# Side-chain chemistry at a nanobody interface with an OmpR/PhoB-type domain

A surface that mixes charged and nonpolar groups sets a binder conflicting tasks: it must cover the hydrophobic side chains while replacing the water it strips from their polar neighbours. The site considered here, on an OmpR/PhoB-type domain-containing protein, poses this problem with leucine, phenylalanine and tyrosine lying among arginines, serines and a glutamate. All structures and outcomes below are computed rather than measured, and real binding may differ.

The target sequence is: MAARELCNTSARIQLTAIESLLINTLALSTERICSKQELIAGINKDPVAYSGLEMCLSRLQSKFRAAFDERLFRSVRNRGYCLVQDLKITH

The starting nanobody is: QVQLVESGGGLVQPGGSLRLSCAASGSIDRINTMGWYRQAPGEQRESVASMDDGGSTNYADSVKGRFTISRDNAKNTVALQMNSLKPEDTAVYYCHALIDTGYDFGMYWGQGTQVTVSS

The predicted pose of the binder on its target:
Amino acid sequence: MAARELCNTSARIQLTAIESLLINTLALSTERICSKQELIAGINKDPVAYSGLEMCLSRLQSKFRAAFDERLFRSVRNRGYCLVQDLKITH
Amino acid sequence: QVQLVESGGGLVQPGGSLRLSCAASGSIDRINTMGWYRQAPGEQRESVASMDDGGSTNYADSVKGRFTISRDNAKNTVALQMNSLKPEDTAVYYCHALIDTGYDFGMYWGQGTQVTVSS
């Protein structure tokens, strides 16, 4: 079940289906770190063929910044990506 | 500010080779993926090749076996060796990188460099 919304005490944003799966994959992973391949698999795409992940991460970060004025993602050397925020998953 | 600067484009005959290079500079904490997109006139921009910070590569089917991406993480540079060039490879080539600046996280693009393959 994918998250449909990110919120804190002052703001909310709606997520697309792919954005929801991406956040959920990170939030449920060990240490909240996922490789590129793990994220692509988590959004139900073929890691060999799919080329849209980086653009999706960039766009979602921009949406999050516009609403919350905060960071969402961090790059983890040789590991991939993680969530910076302690997110509340809602349905 | 983050800046990506490409070099190495030009005019070449079919079957020839070019090497594109791109350097990222500015306030950079970490670069995750670096790579190349291209756009021919009247067409949508397409991914050509990319490499993550661990060395995993991805290539468009149309360039596999002819193009080779390489990266120098110490210098924040990416290069594209383009061999056996065809007229269909004619496009503006854009360097891109997914960059963590410490303050923000997002995709950055170079200005583009023209590659023309013509007899």

Residues are numbered sequentially along each chain, without an antibody numbering scheme. Each candidate is made from, and compared with, the best design so far, called the baseline.

## CDR1 and the nonpolar patch

The first candidate carries R30Y and N32A in CDR1, and the predicted effect on binding is stabilizing. Binder Arg30 lies against target Ser75 and Arg77, placing like charges together. Tyr30 keeps the packing without that charge, and binder Asp29 gains a salt bridge and a backbone hydrogen bond to Arg77. Ala32 gives up the asparagine's hydrogen bonds to target Ser75 and Tyr81 but still touches the ring. Relief of repulsion may outweigh that loss, although neither swap is isolated. Both enter the baseline.

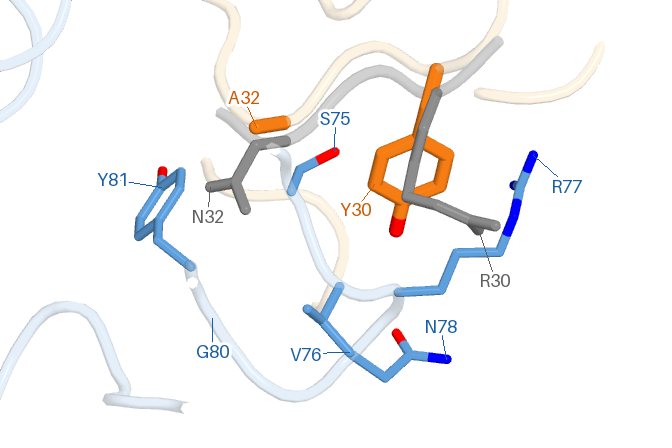
R30Y and N32A near target Ser75, Arg77 and Tyr81, with old side chains gray, new ones orange and target residues blue. Each close-up shows one of several predicted models, with close polar atoms joined by dashes; the text goes by what most predictions agree on, which may be fewer bonds.

For this binder, F105M in CDR3 is predicted to help binding. Methionine retains the phenylalanine's contacts with the target's nonpolar patch of Leu57, Phe73 and Tyr81, and exchanges Gln61 and Arg74 for Ser75. Binder Asp100 and Asp104 gain hydrogen bonds to target Ser75 and Gln61 respectively, while Asp29 loses its salt bridge. A flexible side chain may cover the patch while leaving its polar neighbours more room. Met105 is carried forward.

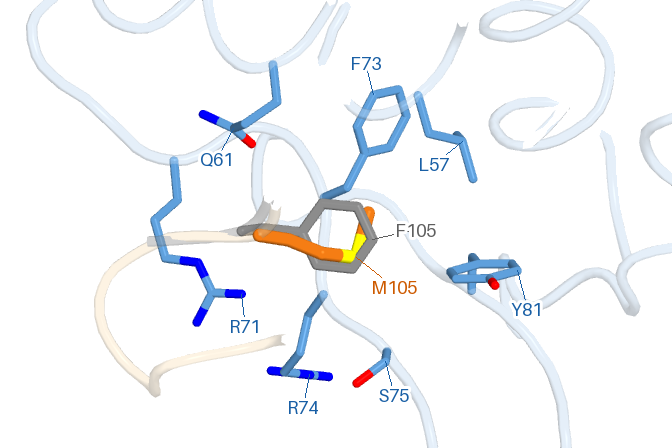
F105M among target Leu57, Gln61, Phe73 and Tyr81.

## Around target Glu54, Ser58 and Asn78

D53N in CDR2, together with G106L in CDR3, is expected to weaken binding greatly. In the baseline, binder Asp53 hydrogen-bonds to the backbone of target Asn78, and Gly106 only grazes target Ser58. The candidate cannot be placed reliably on the target, so its contacts offer no explanation. Neither swap is kept.

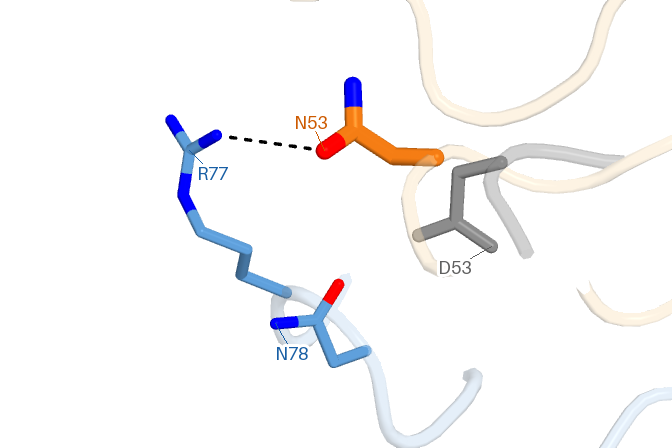
D53N beside target Arg77 and Asn78.

Relative to the baseline, T33V in CDR1 and Y103T in CDR3 make the nanobody a poorer predicted binder. Valine resembles threonine in shape and still rests against target Glu54, but lacks the hydroxyl that hydrogen-bonds to it. Binder residue 103 keeps its backbone bond to target Arg65. The missing hydroxyl is a plausible cause, though not an isolated one, and the baseline stands.

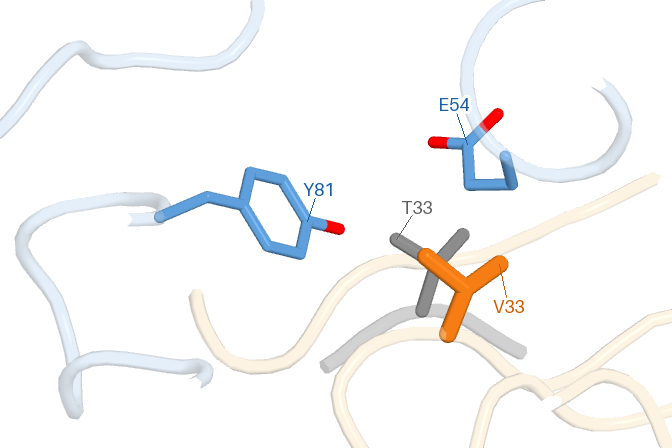
T33V beside target Glu54 and Tyr81.

With G106L alone, modelled binding weakens sharply. Leucine makes little more contact with target Ser58 than glycine does. Elsewhere, CDR1 loses hydrogen bonds to target Arg77 and Asn78, and binder Met105 leaves target Leu57, although new bonds form to target Tyr81 and Lys36. In this background the added bulk seems to shift the binder without earning useful packing, and the swap is set aside.

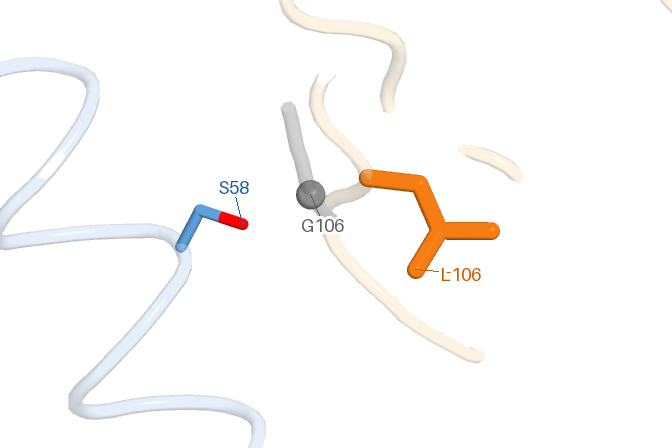
G106L beside target Ser58.

The next candidate combines L98P and Y103W in CDR3, and the computed verdict is strongly destabilizing for binding. Binder Leu98 ordinarily lies against target Glu54 and Tyr81, while the Tyr103 backbone bonds to target Arg65. No dependable complex emerges after the swaps. Proline restricts the backbone and could distort the loop, but tryptophan may also contribute. Both are discarded.

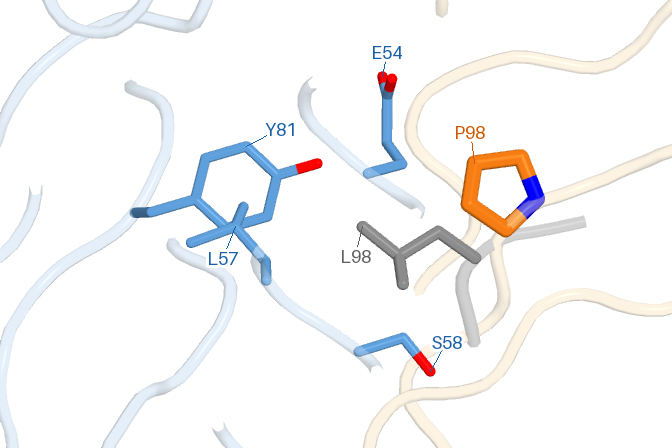
L98P near target Glu54, Leu57 and Tyr81.

## The target loops and the adjoining patch

For this binder, Y30D in CDR1 and N58Q in CDR2 help predicted binding. Asp30 loses the tyrosine's bond to the target Asn78 backbone, but forms a salt bridge with Arg77 and a hydrogen bond to Ser75. Binder Asn58 scarcely reaches target Val48 and Tyr50, whereas glutamine, one methylene longer, hydrogen-bonds to target Lys36 and the backbones of Pro47 and Tyr50. Complementary charge and longer reach may both contribute, and the pair joins the baseline.

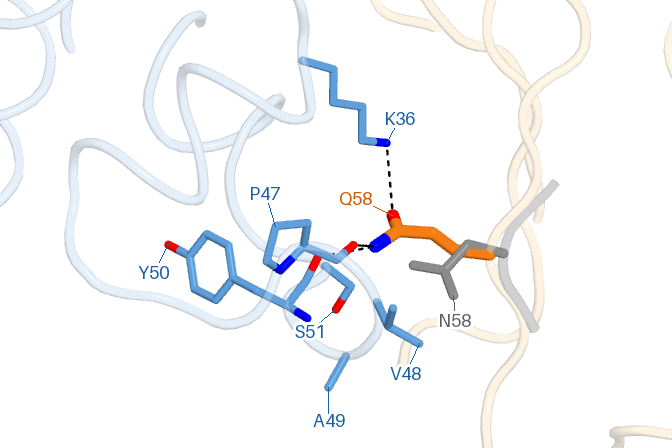
N58Q near target Lys36, Pro47 and Tyr50.

D29E in CDR1 and M105L in CDR3 are expected to leave binding much as it is. Binder residue 29 bonds to target Arg77 through its backbone, which glutamate can do equally well. Leu105 loses target Leu57 but still covers Phe73 and Tyr81, suggesting that the patch tolerates another aliphatic side chain. The baseline is unchanged.

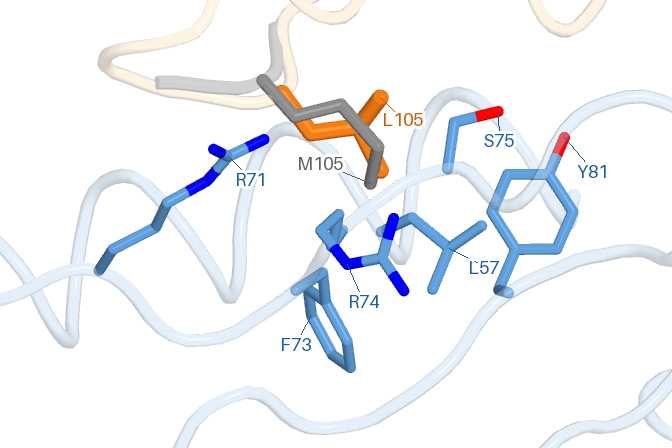
M105L among target Leu57, Phe73 and Tyr81.

## CDR3 along target Gln61, Arg65 and Arg71

Compared with the baseline, D100N and Y103K yield a far poorer predicted binder. Asn100 hydrogen-bonds to target Arg71 and Ser75 but cannot reproduce the aspartate's salt bridge to Arg71. Lys103 still touches target Arg65 but loses the backbone bond to it. Both swaps make the loop more positive, which probably suits these arginines badly, and neither is retained.

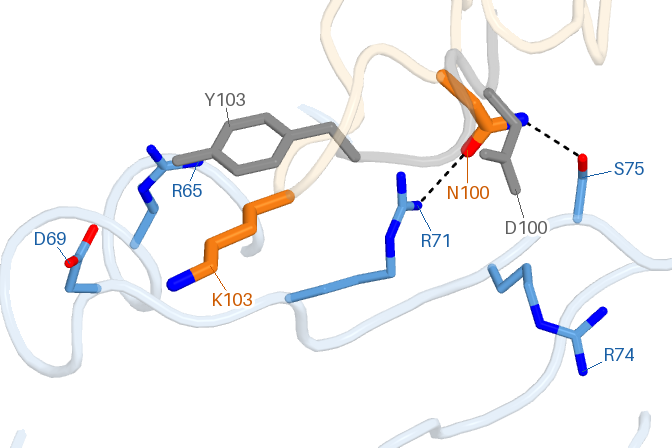
Y103K and D100N near target Arg65, Arg71 and Ser75.

With S50E in CDR2 and D104Y in CDR3, computed binding falls steeply. Binder Ser50 only brushes target Lys36, whereas Asp104 hydrogen-bonds to target Gln61 and pairs with Arg65. Tyrosine cannot supply that charge, but the candidate's placement is too uncertain to assign a cause. The baseline stays.

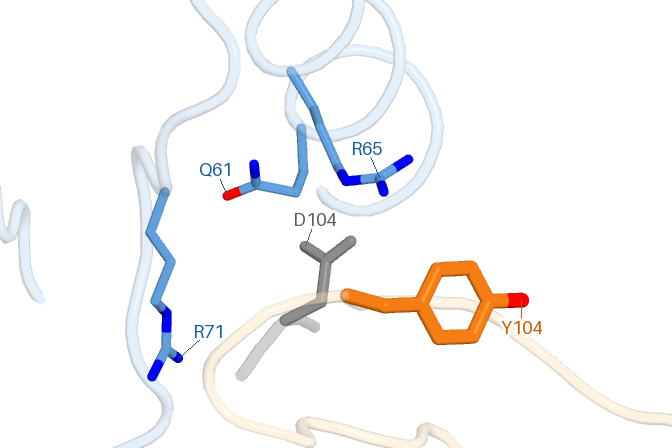
D104Y near target Gln61, Arg65 and Arg71.

Another candidate pairs T33Q with M105Y and is predicted to be strongly destabilizing for binding. It replaces the small hydroxyl side chain bonded to target Glu54 and the methionine on the nonpolar patch. Either larger residue might crowd the interface, though without a reliable bound structure this remains conjecture. Both are dropped.

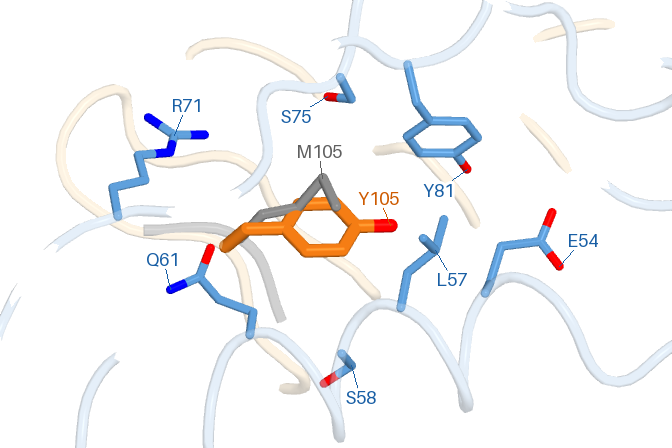
M105Y near target Leu57, Gln61 and Tyr81.

For this binder, D53Q and D104W are predicted to hinder binding. Gln53 preserves the aspartate's contacts with target Arg77 and Asn78. Trp104 spreads over target Gln61, Arg65, Glu70 and Arg71, but forfeits the hydrogen bond to Gln61 and the salt bridge to Arg65. Binder Tyr103 also loses its backbone bond to Arg65. Broader packing appears not to repay these polar losses, and the pair is not kept.

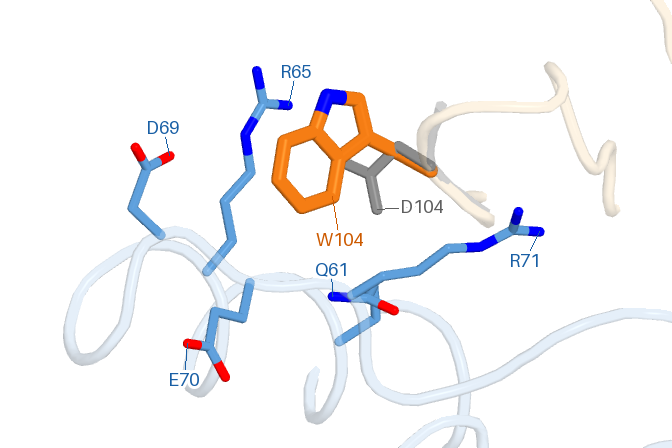
D104W among target Gln61, Arg65, Glu70 and Arg71.

## The helix face at target Ser58 and its surroundings

I31V in CDR1, combined with G106L, is expected to improve binding. Neither isoleucine nor valine at binder position 31 touches the target consistently, but Leu106 now settles against target Ser58 and Gln61, where glycine offered almost nothing. The same leucine fared much worse earlier, without Val31, Asp30 and Gln58. Any of these might help seat it, and the contacts do not show which. Both swaps enter the baseline.

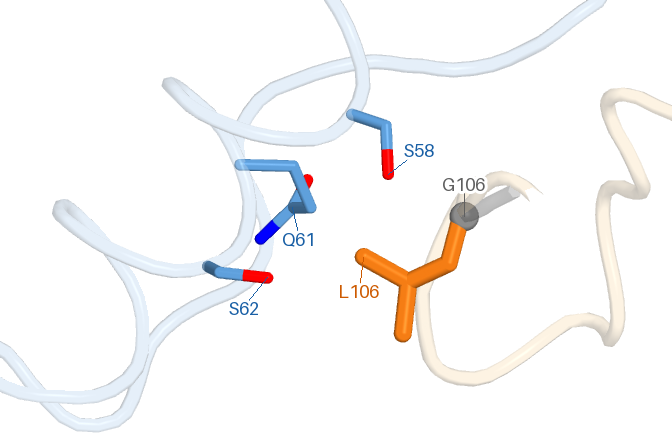
G106L beside target Ser58, Gln61 and Ser62.

Relative to the baseline, D30H and M105L give a roughly equivalent predicted binder. His30 replaces the salt bridge to target Arg77 with a hydrogen bond and loses contact with Ser75. Leu105 keeps target Phe73 and Tyr81 while releasing Leu57 and Ser75. Both positions seem to allow some latitude, although the effects could offset each other. Asp30 and Met105 remain.

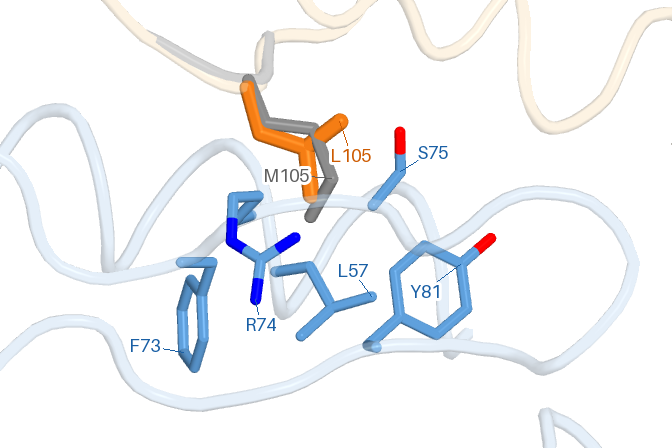
M105L near target Leu57, Phe73, Ser75 and Tyr81.

With M105F and L106R, modelled binding weakens. Phe105 keeps the methionine's contacts and adds target Gln61, while binder Asp104 loses its hold on that residue, suggesting that the ring competes for it. Arg106 merely skims target Ser58, giving up the leucine's packing. The baseline is retained.

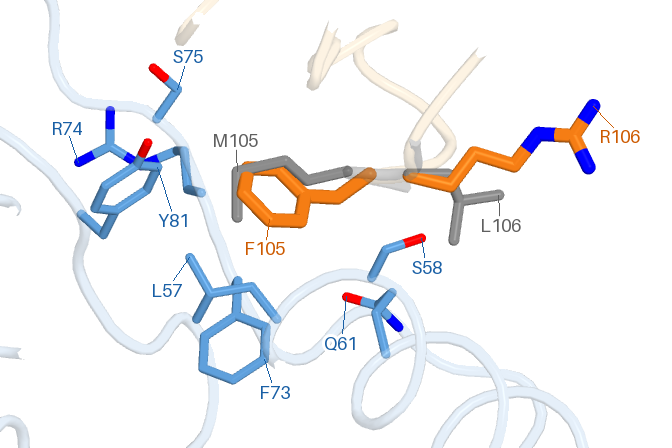
M105F and L106R near target Leu57, Ser58, Gln61 and Phe73.

A candidate bearing D100E and L106R is computed to be strongly destabilizing for binding. Glu100 preserves the salt bridge to target Arg71, but Arg106 trades the leucine's packing for a position near the like charge of target Arg65. CDR1 also loses contacts with target Ser75 and Arg77. Repulsion and displacement by the longer acid are both possible causes, and neither swap is adopted.

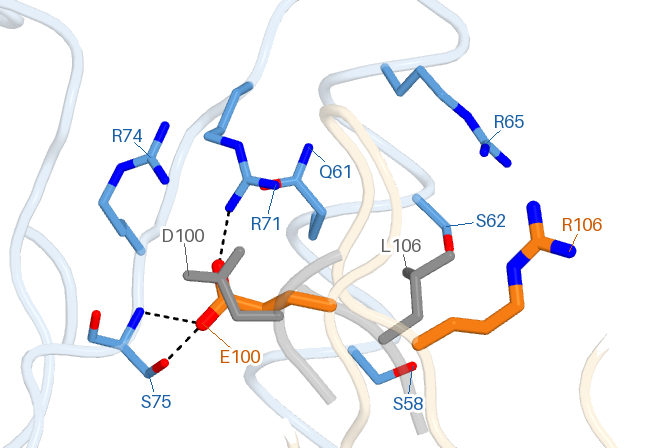
D100E and L106R near target Ser58, Arg65, Arg71 and Ser75.

For this binder, Q58L and L106D hinder predicted binding. Leu58 touches target Val48, Ala49 and Ser51 but cannot make the glutamine's hydrogen bonds. Asp106 bonds to target Ser58 in place of the leucine's packing against Ser58 and Gln61. Each swap plausibly gives up the interaction better suited to its site, and the baseline stands.

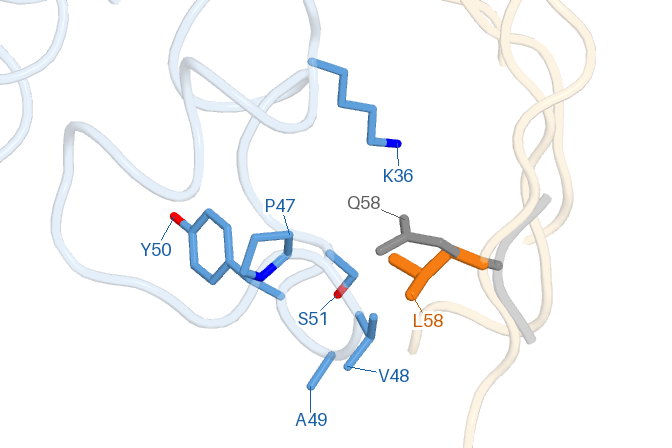
Q58L near target Lys36, Val48, Ala49 and Ser51.

## The interface as a whole

The best design carries R30D, I31V, N32A, N58Q, F105M and G106L. It is predicted to bind far better than the starting nanobody, and its interface is modelled with confidence.

Its sequence is: QVQLVESGGGLVQPGGSLRLSCAASGSIDDVATMGWYRQAPGEQRESVASMDDGGSTQYADSVKGRFTISRDNAKNTVALQMNSLKPEDTAVYYCHALIDTGYDMLMYWGQGTQVTVSS

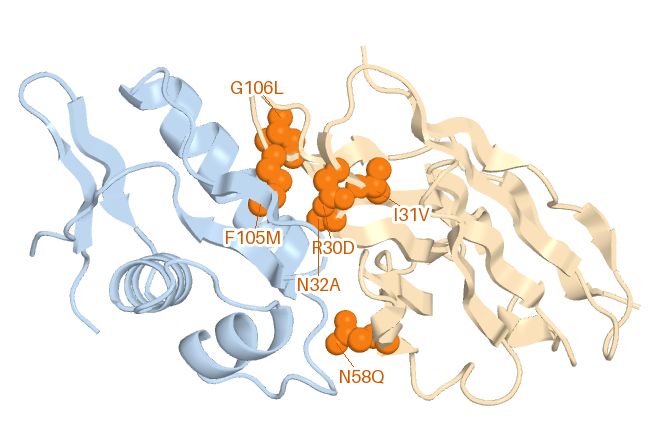
The whole final complex, with the target pale blue, the binder pale orange and side chains that differ from the start as orange spheres.

The predictions favor a binder that surrounds nonpolar contacts with acids and hydrogen-bonding groups. In CDR3, Leu98 rests on target Glu54 and Tyr81, while methionine at 105 covers the nonpolar patch, with leucine apparently tolerated. Binder Asp100 and Asp104 pair with target Arg71 and Arg65. Facing target Arg77, position 30 suits aspartate or a hydrogen-bonding alternative such as histidine. The binder's Thr33 hydroxyl serves target Glu54, and its Gln58 amide reaches target Lys36 and the nearby loop backbone. Leucine at 106 is favored only in a background where it packs against the helix.

Because most swaps come in pairs, the cautions are less certain for any single residue. The predictions disfavor positive charge near the target's arginines, removal of the CDR3 aspartates, aromatic rings at binder position 105, proline at 98, and nonpolar replacements for the hydrogen-bonding side chains at 33 and 58.